# Nanobody mutations against an AraC effector-binding domain-containing protein

The target is an AraC effector-binding domain-containing protein from the Terrabacteria group.

Target sequence: MQKPEILLLDDIQLVGREYRTTLDNDQYFQDIPRFYNDFGANEHYLHIPNRAKPDLAYGVACHFADDESFSFLIGEEVSSVDPEPVEGLVPFVVPGGKYAMFKVGPLDEAQDVRRYIYGTWLPHSHYERREGPDFEVTDVCHNYFSSGVHVIIYIPLQ

Starting nanobody, numbered sequentially along the chain: QVQLVESGGGLVQAGGSLRLSCAASGITSSIIVMGWYRQAPGKERELVAGIFTDDGETYYADSVKGRFTISRDNAKNTVYLQMNSLKPEDTAVYYCAALLGYYGPREYWGQGTQVTVSS

Computed backbone of the complex, before any changes:
Amino acid sequence: MQKPEILLLDDIQLVGREYRTTLDNDQYFQDIPRFYNDFGANEHYLHIPNRAKPDLAYGVACHFADDESFSFLIGEEVSSVDPEPVEGLVPFVVPGGKYAMFKVGPLDEAQDVRRYIYGTWLPHSHYERREGPDFEVTDVCHNYFSSGVHVIIYIPLQ
Amino acid sequence: QVQLVESGGGLVQAGGSLRLSCAASGITSSIIVMGWYRQAPGKERELVAGIFTDDGETYYADSVKGRFTISRDNAKNTVYLQMNSLKPEDTAVYYCAALLGYYGPREYWGQGTQVTVSS
Repeated sequence: MQKPEILLLDDIQLVGREYRTTLDNDQYFQDIPRFYNDFGANEHYLHIPNRAKPDLAYGVACHFADDESFSFLIGEEVSSVDPEPVEGLVPFVVPGGKYAMFKVGPLDEAQDVRRYIYGTWLPHSHYERREGPDFEVTDVCHNYFSSGVHVIIYIPLQ
Repeated sequence: QVQLVESGGGLVQAGGSLRLSCAASGITSSIIVMGWYRQAPGKERELVAGIFTDDGETYYADSVKGRFTISRDNAKNTVYLQMNSLKPEDTAVYYCAALLGYYGPREYWGQGTQVTVSS
């Protein structure tokens, strides 16, 4: 399994659609693929104003609650947030700071990479995970990432 | 309401053995991994061993390979650490940890149990 690149990122301003799911009974495994399908098939990305990097989709796990529910926000980076709200879309800031970056190639499954990150890599590293959102980035039209990379997973570090 | 409760720590002579237990309760979702960490005075917490709950794959810190064995009760969210051939360097507070969820996973920690190895 790969060594991650360790990066210091600036804040990333997103606008996207916030979906709700739960850890209970592992429901999120079924829900998250459905959220991506909804976002793409219903073209929710076309309603995002001021898209800075079109077709670079962010998936952000956030707003965890004590009842094991959490949000999965799917959106894109914007250059500015319009003062007029768009129905069904919300702004979200990915906090700047230190992140570990893991590339998911065409033969890898993102869930297997996450299993490695949390179960193997992080415990063997000298890093601790920082409180804040994990996120993944998908290059929908192959405009941004190197050949063979379809998803990048970012883990916040202390 | 997830709780981890360690037991089995104590004082033992070098070359001896101890078995630690960690019982997890209040679990409503899949655990990715359960494991043991330790922290000696004045040092950072370090990994000792882990076990994946999906297939039972295990891993160990180099300093304990061949001496420590992690195992899991198939029916329960309980893990064990069999510690053999103990050395004074193994003296530490041992913590059980569980990691739940594949997105922004929730970390749960026990209170710790003291292991002291005398020469």

The structures and effects described here are a model's predictions, plausible but untested by experiment.

## CDR3 and the target's helices

The first mutant changed the nanobody's L to F at position 99 and Y to Q at position 102, and predicted affinity fell sharply. In the parent, L99 rested against target Y118, while Y102 lay among target Y28, F29, Q111, R114 and R115. Glutamine lacks a broad ring to cover those residues, but the mutant could not be placed reliably, and the cost could not be divided between its mutations.

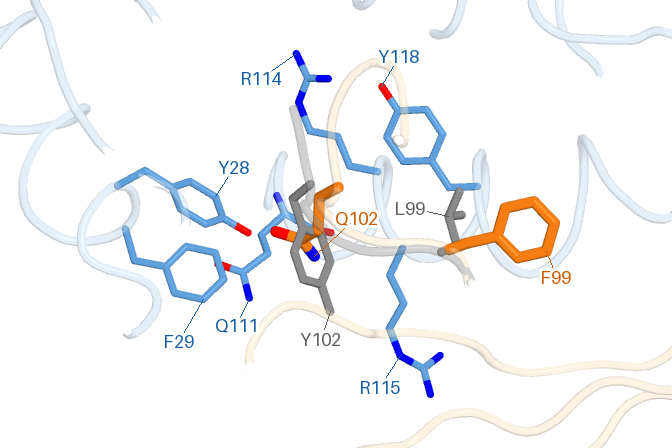
Y to Q at position 102 and L to F at position 99, overlaid on the parent's pose near target Y28, F29, R114, R115 and Y118, with old side chains gray, new ones orange and target residues blue. Only one of the repeated predictions is pictured each time, with dashes for its possible hydrogen bonds; the description keeps to bonds found in a majority of the models.

Pairing D to A at position 54 with L to F at position 99 also made the modelled interaction much weaker. D54, in CDR2, had formed a salt bridge with target R115, which alanine cannot do. Again, no dependable binding position emerged.

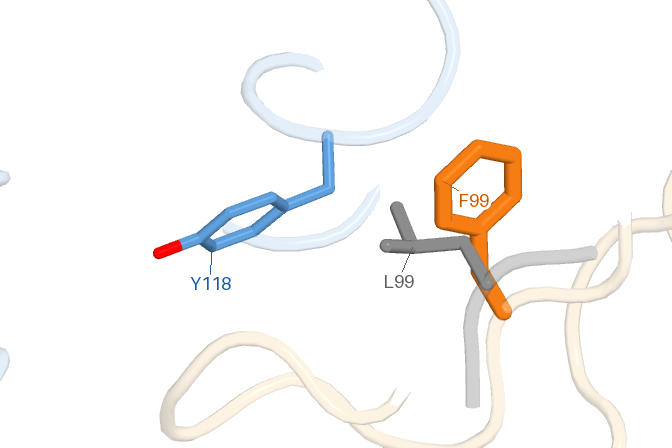
L to F at position 99, beside target Y118.

With L to F at position 99 alone, predicted affinity was lower. Phenylalanine failed to keep leucine's contact with target Y118, perhaps because a rigid ring fitted the space poorly. The milder loss suggested that the accompanying mutations at 102 and 54 had each added harm.

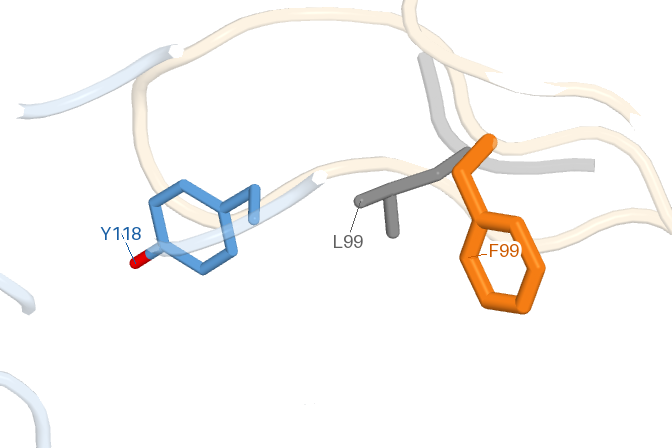
The single mutation L to F at position 99, with target Y118.

## The CDR loops around target R115 and G119

The next mutant carried S to D at position 29 and F to H at position 52, and its modelled interaction was weaker. S29, in CDR1, had touched target L23, and F52, in CDR2, had covered target R115 and G119. The nanobody now adopted a different pose, with D29 against target N37 and H52 against target N143. Either increase in polarity might have unsettled the original fit.

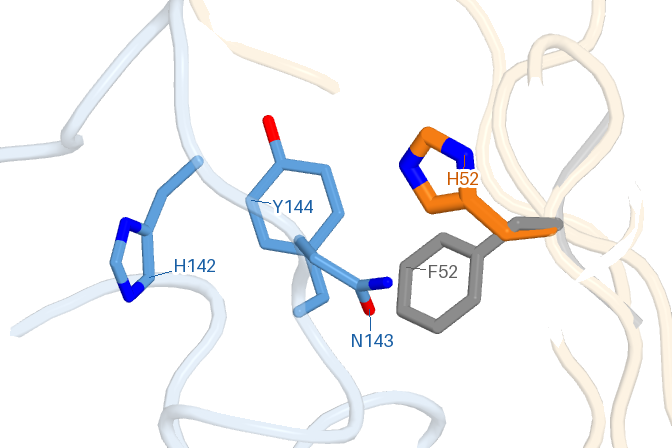
F to H at position 52 near target H142, N143 and Y144, with the parent overlaid on the new pose.

Changing T to I at position 28 and F to Y at position 52 raised predicted affinity, and this mutant became the parent. Y52 kept the ring against target R115 and G119 and added hydrogen bonds to the backbone of R115 and to both the backbone and side chain of T120. I28 gave up threonine's hydrogen bonds to target D24 and N25, although neighboring I27 gained contact with D24. The nanobody's Q1 also formed backbone hydrogen bonds to target D66 and E68. The added hydroxyl was a plausible source of the gain, but neither mutation was tested alone.

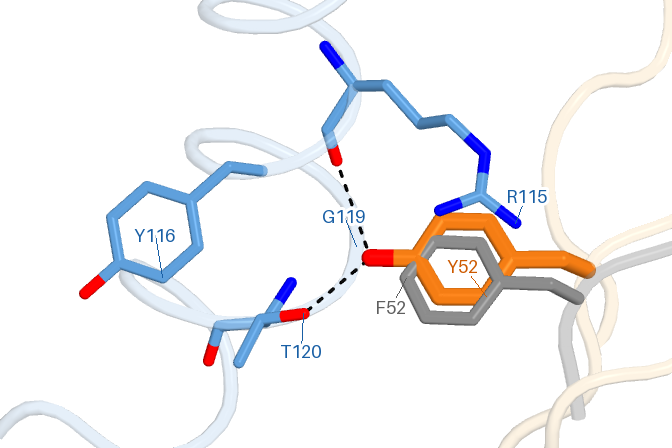
F to Y at position 52, with target R115, Y116, G119 and T120.

A much weaker modelled interaction followed from D to T at position 55 together with Y to T at position 103. D55 had made another salt bridge with target R115, and Y103, in CDR3, had nestled among target Y28, I32, F72 and R114. Threonine offers neither the charge nor the large ring, and the model found no convincing placement for this mutant.

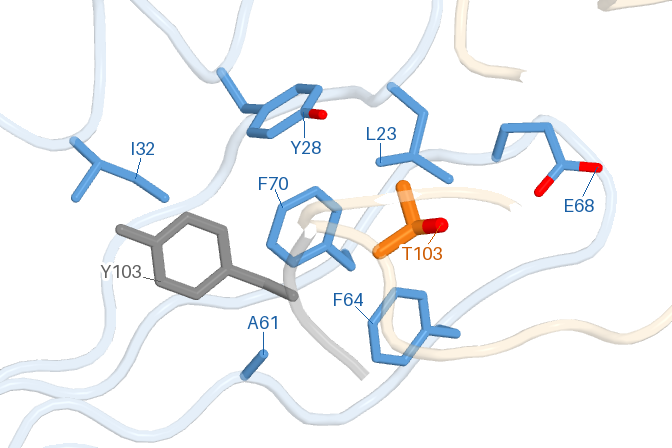
Y to T at position 103, overlaid on the parent's pose near target Y28, I32, A61 and F64.

Predicted affinity was also far lower with Y to A at position 52 and Y to D at position 103. Alanine removed the ring and hydroxyl that had engaged target R115, G119 and T120. Aspartate put a charge where tyrosine had met largely hydrophobic neighbors. Both could have been costly, but the pose was too uncertain to show how.

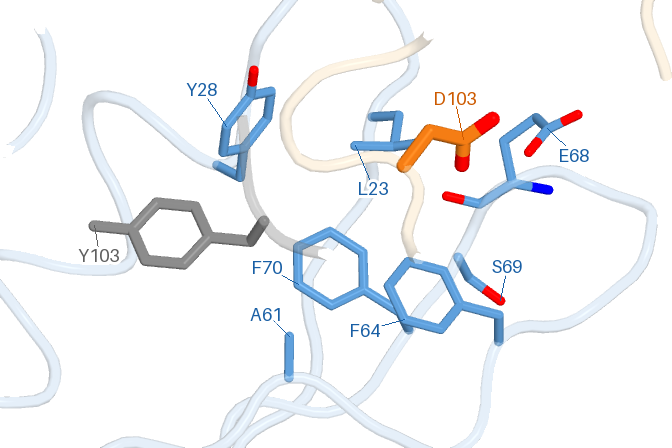
Y to D at position 103, overlaid on the parent's pose near target L23, Y28, A61 and F64.

Combining V to R at position 33 with Y to F at position 52 weakened the modelled interaction. In CDR1, V33 had only grazed target G119, and the longer R33 merely brushed target P123. F52 still lay against G119 but lost the contact with R115 and the hydrogen bonds tyrosine had made. This fitted a useful role for the hydroxyl, though the arginine could also have contributed to the loss.

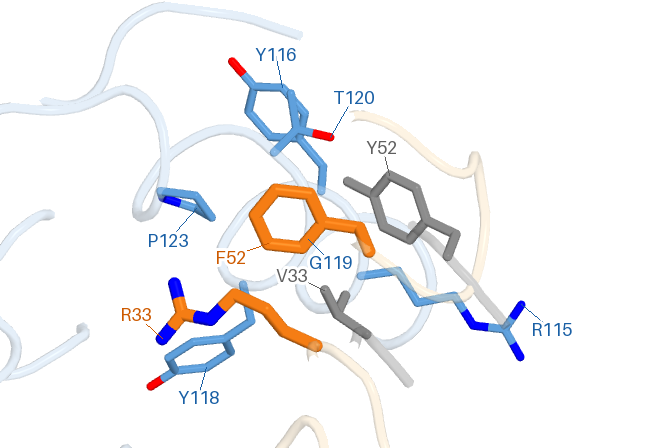
Y to F at position 52 and V to R at position 33, with target R115, G119, T120 and P123.

## CDR3, CDR1 and the target's loops

The single mutation L to K at position 99 gave higher predicted affinity and was carried forward in the new parent. Like leucine, lysine lay against target Y118. Its flexible, positively charged side chain may have suited that aromatic neighbor better than leucine or phenylalanine did. Elsewhere, nanobody S29 gained a hydrogen bond to target N25, V33 settled against G119 and L100 met L23, while P105 lost touch with Y118. Some of the benefit may therefore have come from small shifts in the loops.

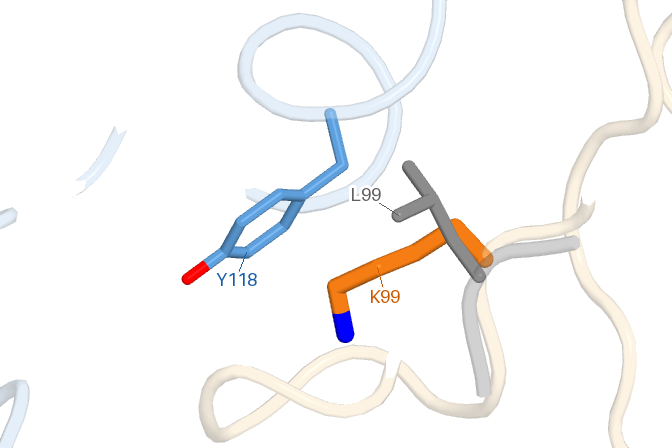
L to K at position 99, beside target Y118.

Predicted affinity dropped with Y to R at position 108. This CDR3 tyrosine had hydrogen-bonded to target E68, whereas arginine made no lasting target contact despite its complementary charge. Nanobody Q1 also lost its bond to E68, and S30 lost bonds to the backbone of target L23 and D26. An opposite charge apparently could not replace a well-placed hydrogen bond.

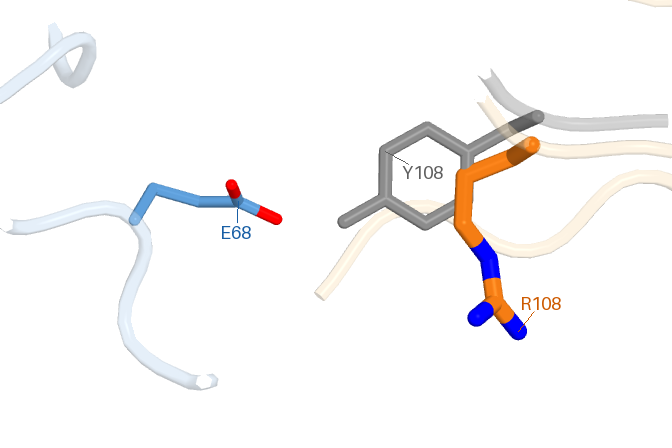
Y to R at position 108, with target E68.

S to H at position 29 left the modelled interaction about as strong as before, and the parent was kept. Serine had hydrogen-bonded to the side chain and backbone of target N25, while histidine only skimmed N25 and D26. Those bonds therefore seemed dispensable.

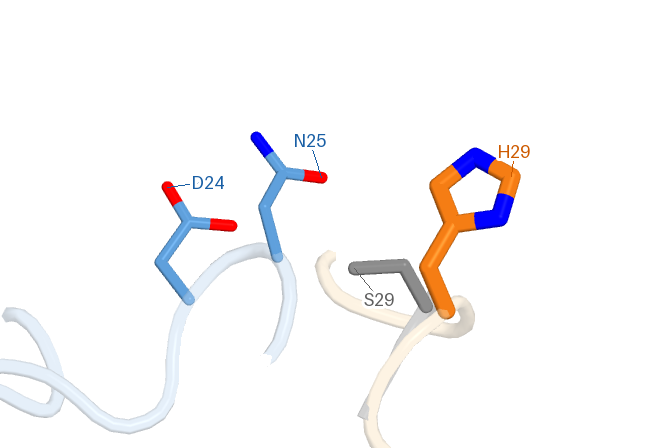
S to H at position 29, near target D24 and N25.

The mutant with V to I at position 33 and Y to F at position 102 had lower predicted affinity. I33 kept valine's contact with target G119 and also reached Y118. F102 retained its backbone hydrogen bonds to target Y28 and R114 and most of its neighbors, but no longer rested against Y28. Losing the hydroxyl or adding bulk at 33 might have hurt, though the contacts did not clearly explain the result.

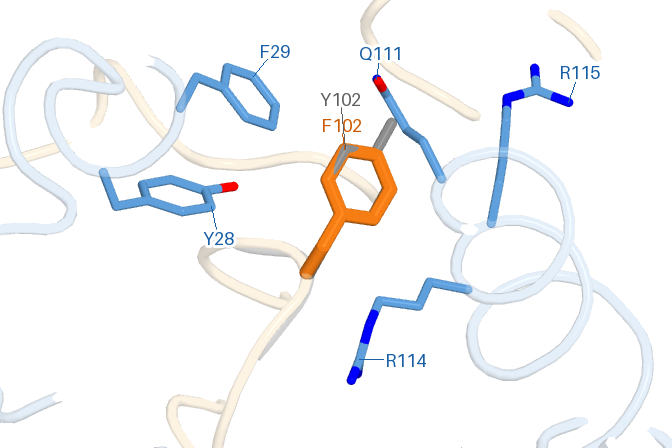
Y to F at position 102, among target Y28, F29, Q111, R114 and R115.

With S to D at position 30 and G to N at position 101, the modelled interaction became far weaker. S30, in CDR1, had hydrogen-bonded to the backbone of target L23, N25 and D26 and to the D26 side chain. Aspartate would lose the hydroxyl donor and bring like charges together. G101, in CDR3, had sat lightly against target L23 and Y28, where asparagine might have been crowded. Without a trustworthy pose, both explanations remained tentative.

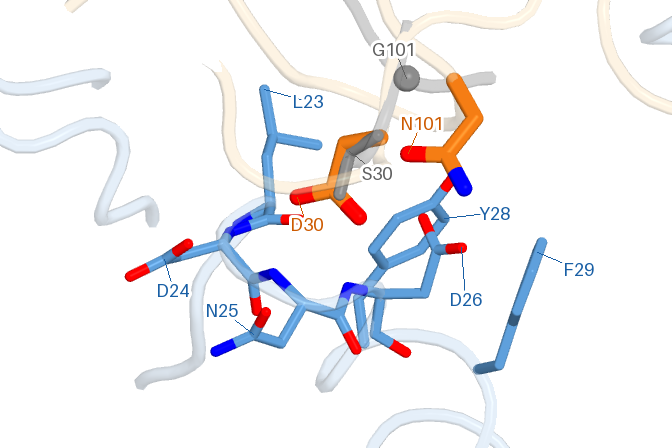
S to D at position 30 and G to N at position 101, overlaid on the parent's pose near target L23, N25, D26 and Y28.

## CDR2 and CDR3 near target G119 and R129

Y to G at position 59, together with K to R at position 99, strengthened the modelled interaction, making this mutant the parent. In CDR2, glycine gave up tyrosine's hydrogen bond to the backbone of target G119 and its contacts with G119 and H124. R99 stayed against target Y118 but came close to the like charge of target R129, while nanobody G104 gained a backbone hydrogen bond to R129. Arginine's flat, charged tip can pair well with an aromatic ring, but the contacts did not readily explain the gain, and neither mutation was isolated.

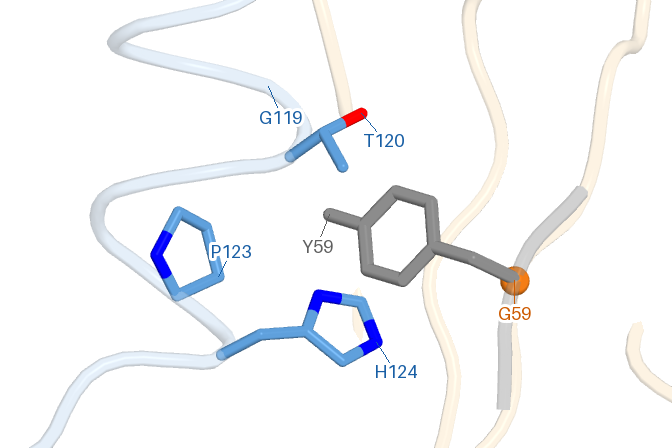
Y to G at position 59, with target G119, T120, P123 and H124.

For Y to R at position 52 plus G to D at position 104, predicted affinity was far lower. Arginine replaced the ring beside target R115 with a potentially repulsive charge. G104 had made backbone hydrogen bonds to target R129 and D134, and aspartate could have distorted the loop or repelled D134. The mutant's placement was too uncertain to separate these possibilities.

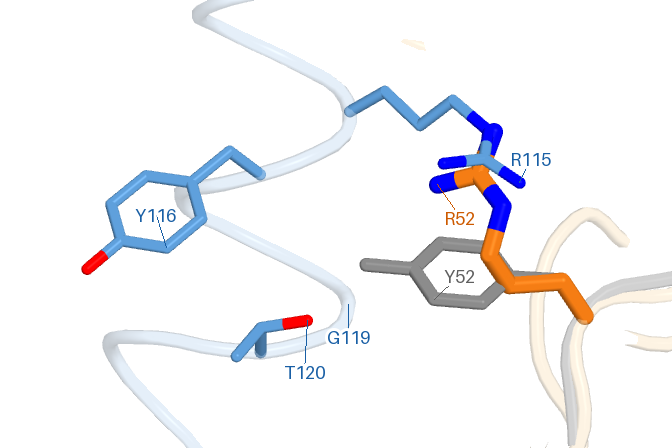
Y to R at position 52, overlaid on the parent's pose near target R115, Y116, G119 and T120.

## The whole interface

The best design carried T to I at position 28, F to Y at position 52, Y to G at position 59 and L to R at position 99. Its predicted affinity was far higher than the starting nanobody's, and its interface was modelled with confidence.

Final sequence: QVQLVESGGGLVQAGGSLRLSCAASGIISSIIVMGWYRQAPGKERELVAGIYTDDGETGYADSVKGRFTISRDNAKNTVYLQMNSLKPEDTAVYYCAARLGYYGPREYWGQGTQVTVSS

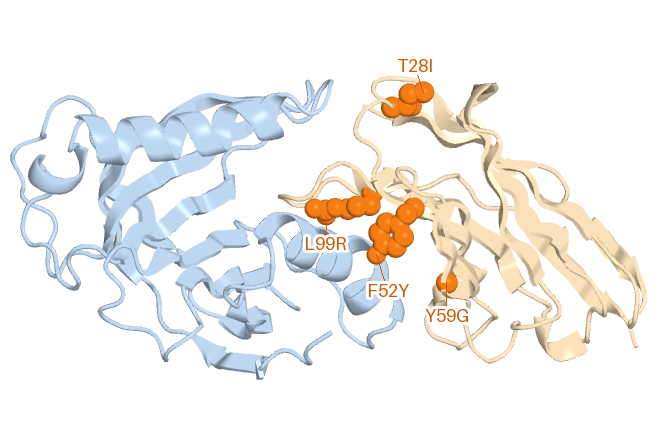
The final complex, with the target pale blue, the nanobody pale orange and side chains that differ from the start shown as orange spheres.

The predictions favor a nanobody with tyrosines at 102 and 103 against the target's patch around Y28, F29, I32, F72 and R114. They favor another at 52, covering target R115 and G119 and bonding to T120, with acidic D54, D55 and E57 around R115. At 99, a long, flexible, basic side chain suits target Y118. Along the target's loops, they favor S30 for hydrogen bonds near D26, and R106 and Y108 for pairing with E68. Position 29 tolerates histidine, and the side-chain contacts of T28 and Y59 appear expendable.

The clearest mutations to avoid are phenylalanine at 99 and arginine at 108, each of which lowered predicted affinity alone. Evidence from paired mutations also argues against replacing the tyrosines at 52, 102 or 103, removing the charge at 54 or 55, enlarging V33, making position 30 acidic, or adding side chains to G101 and G104.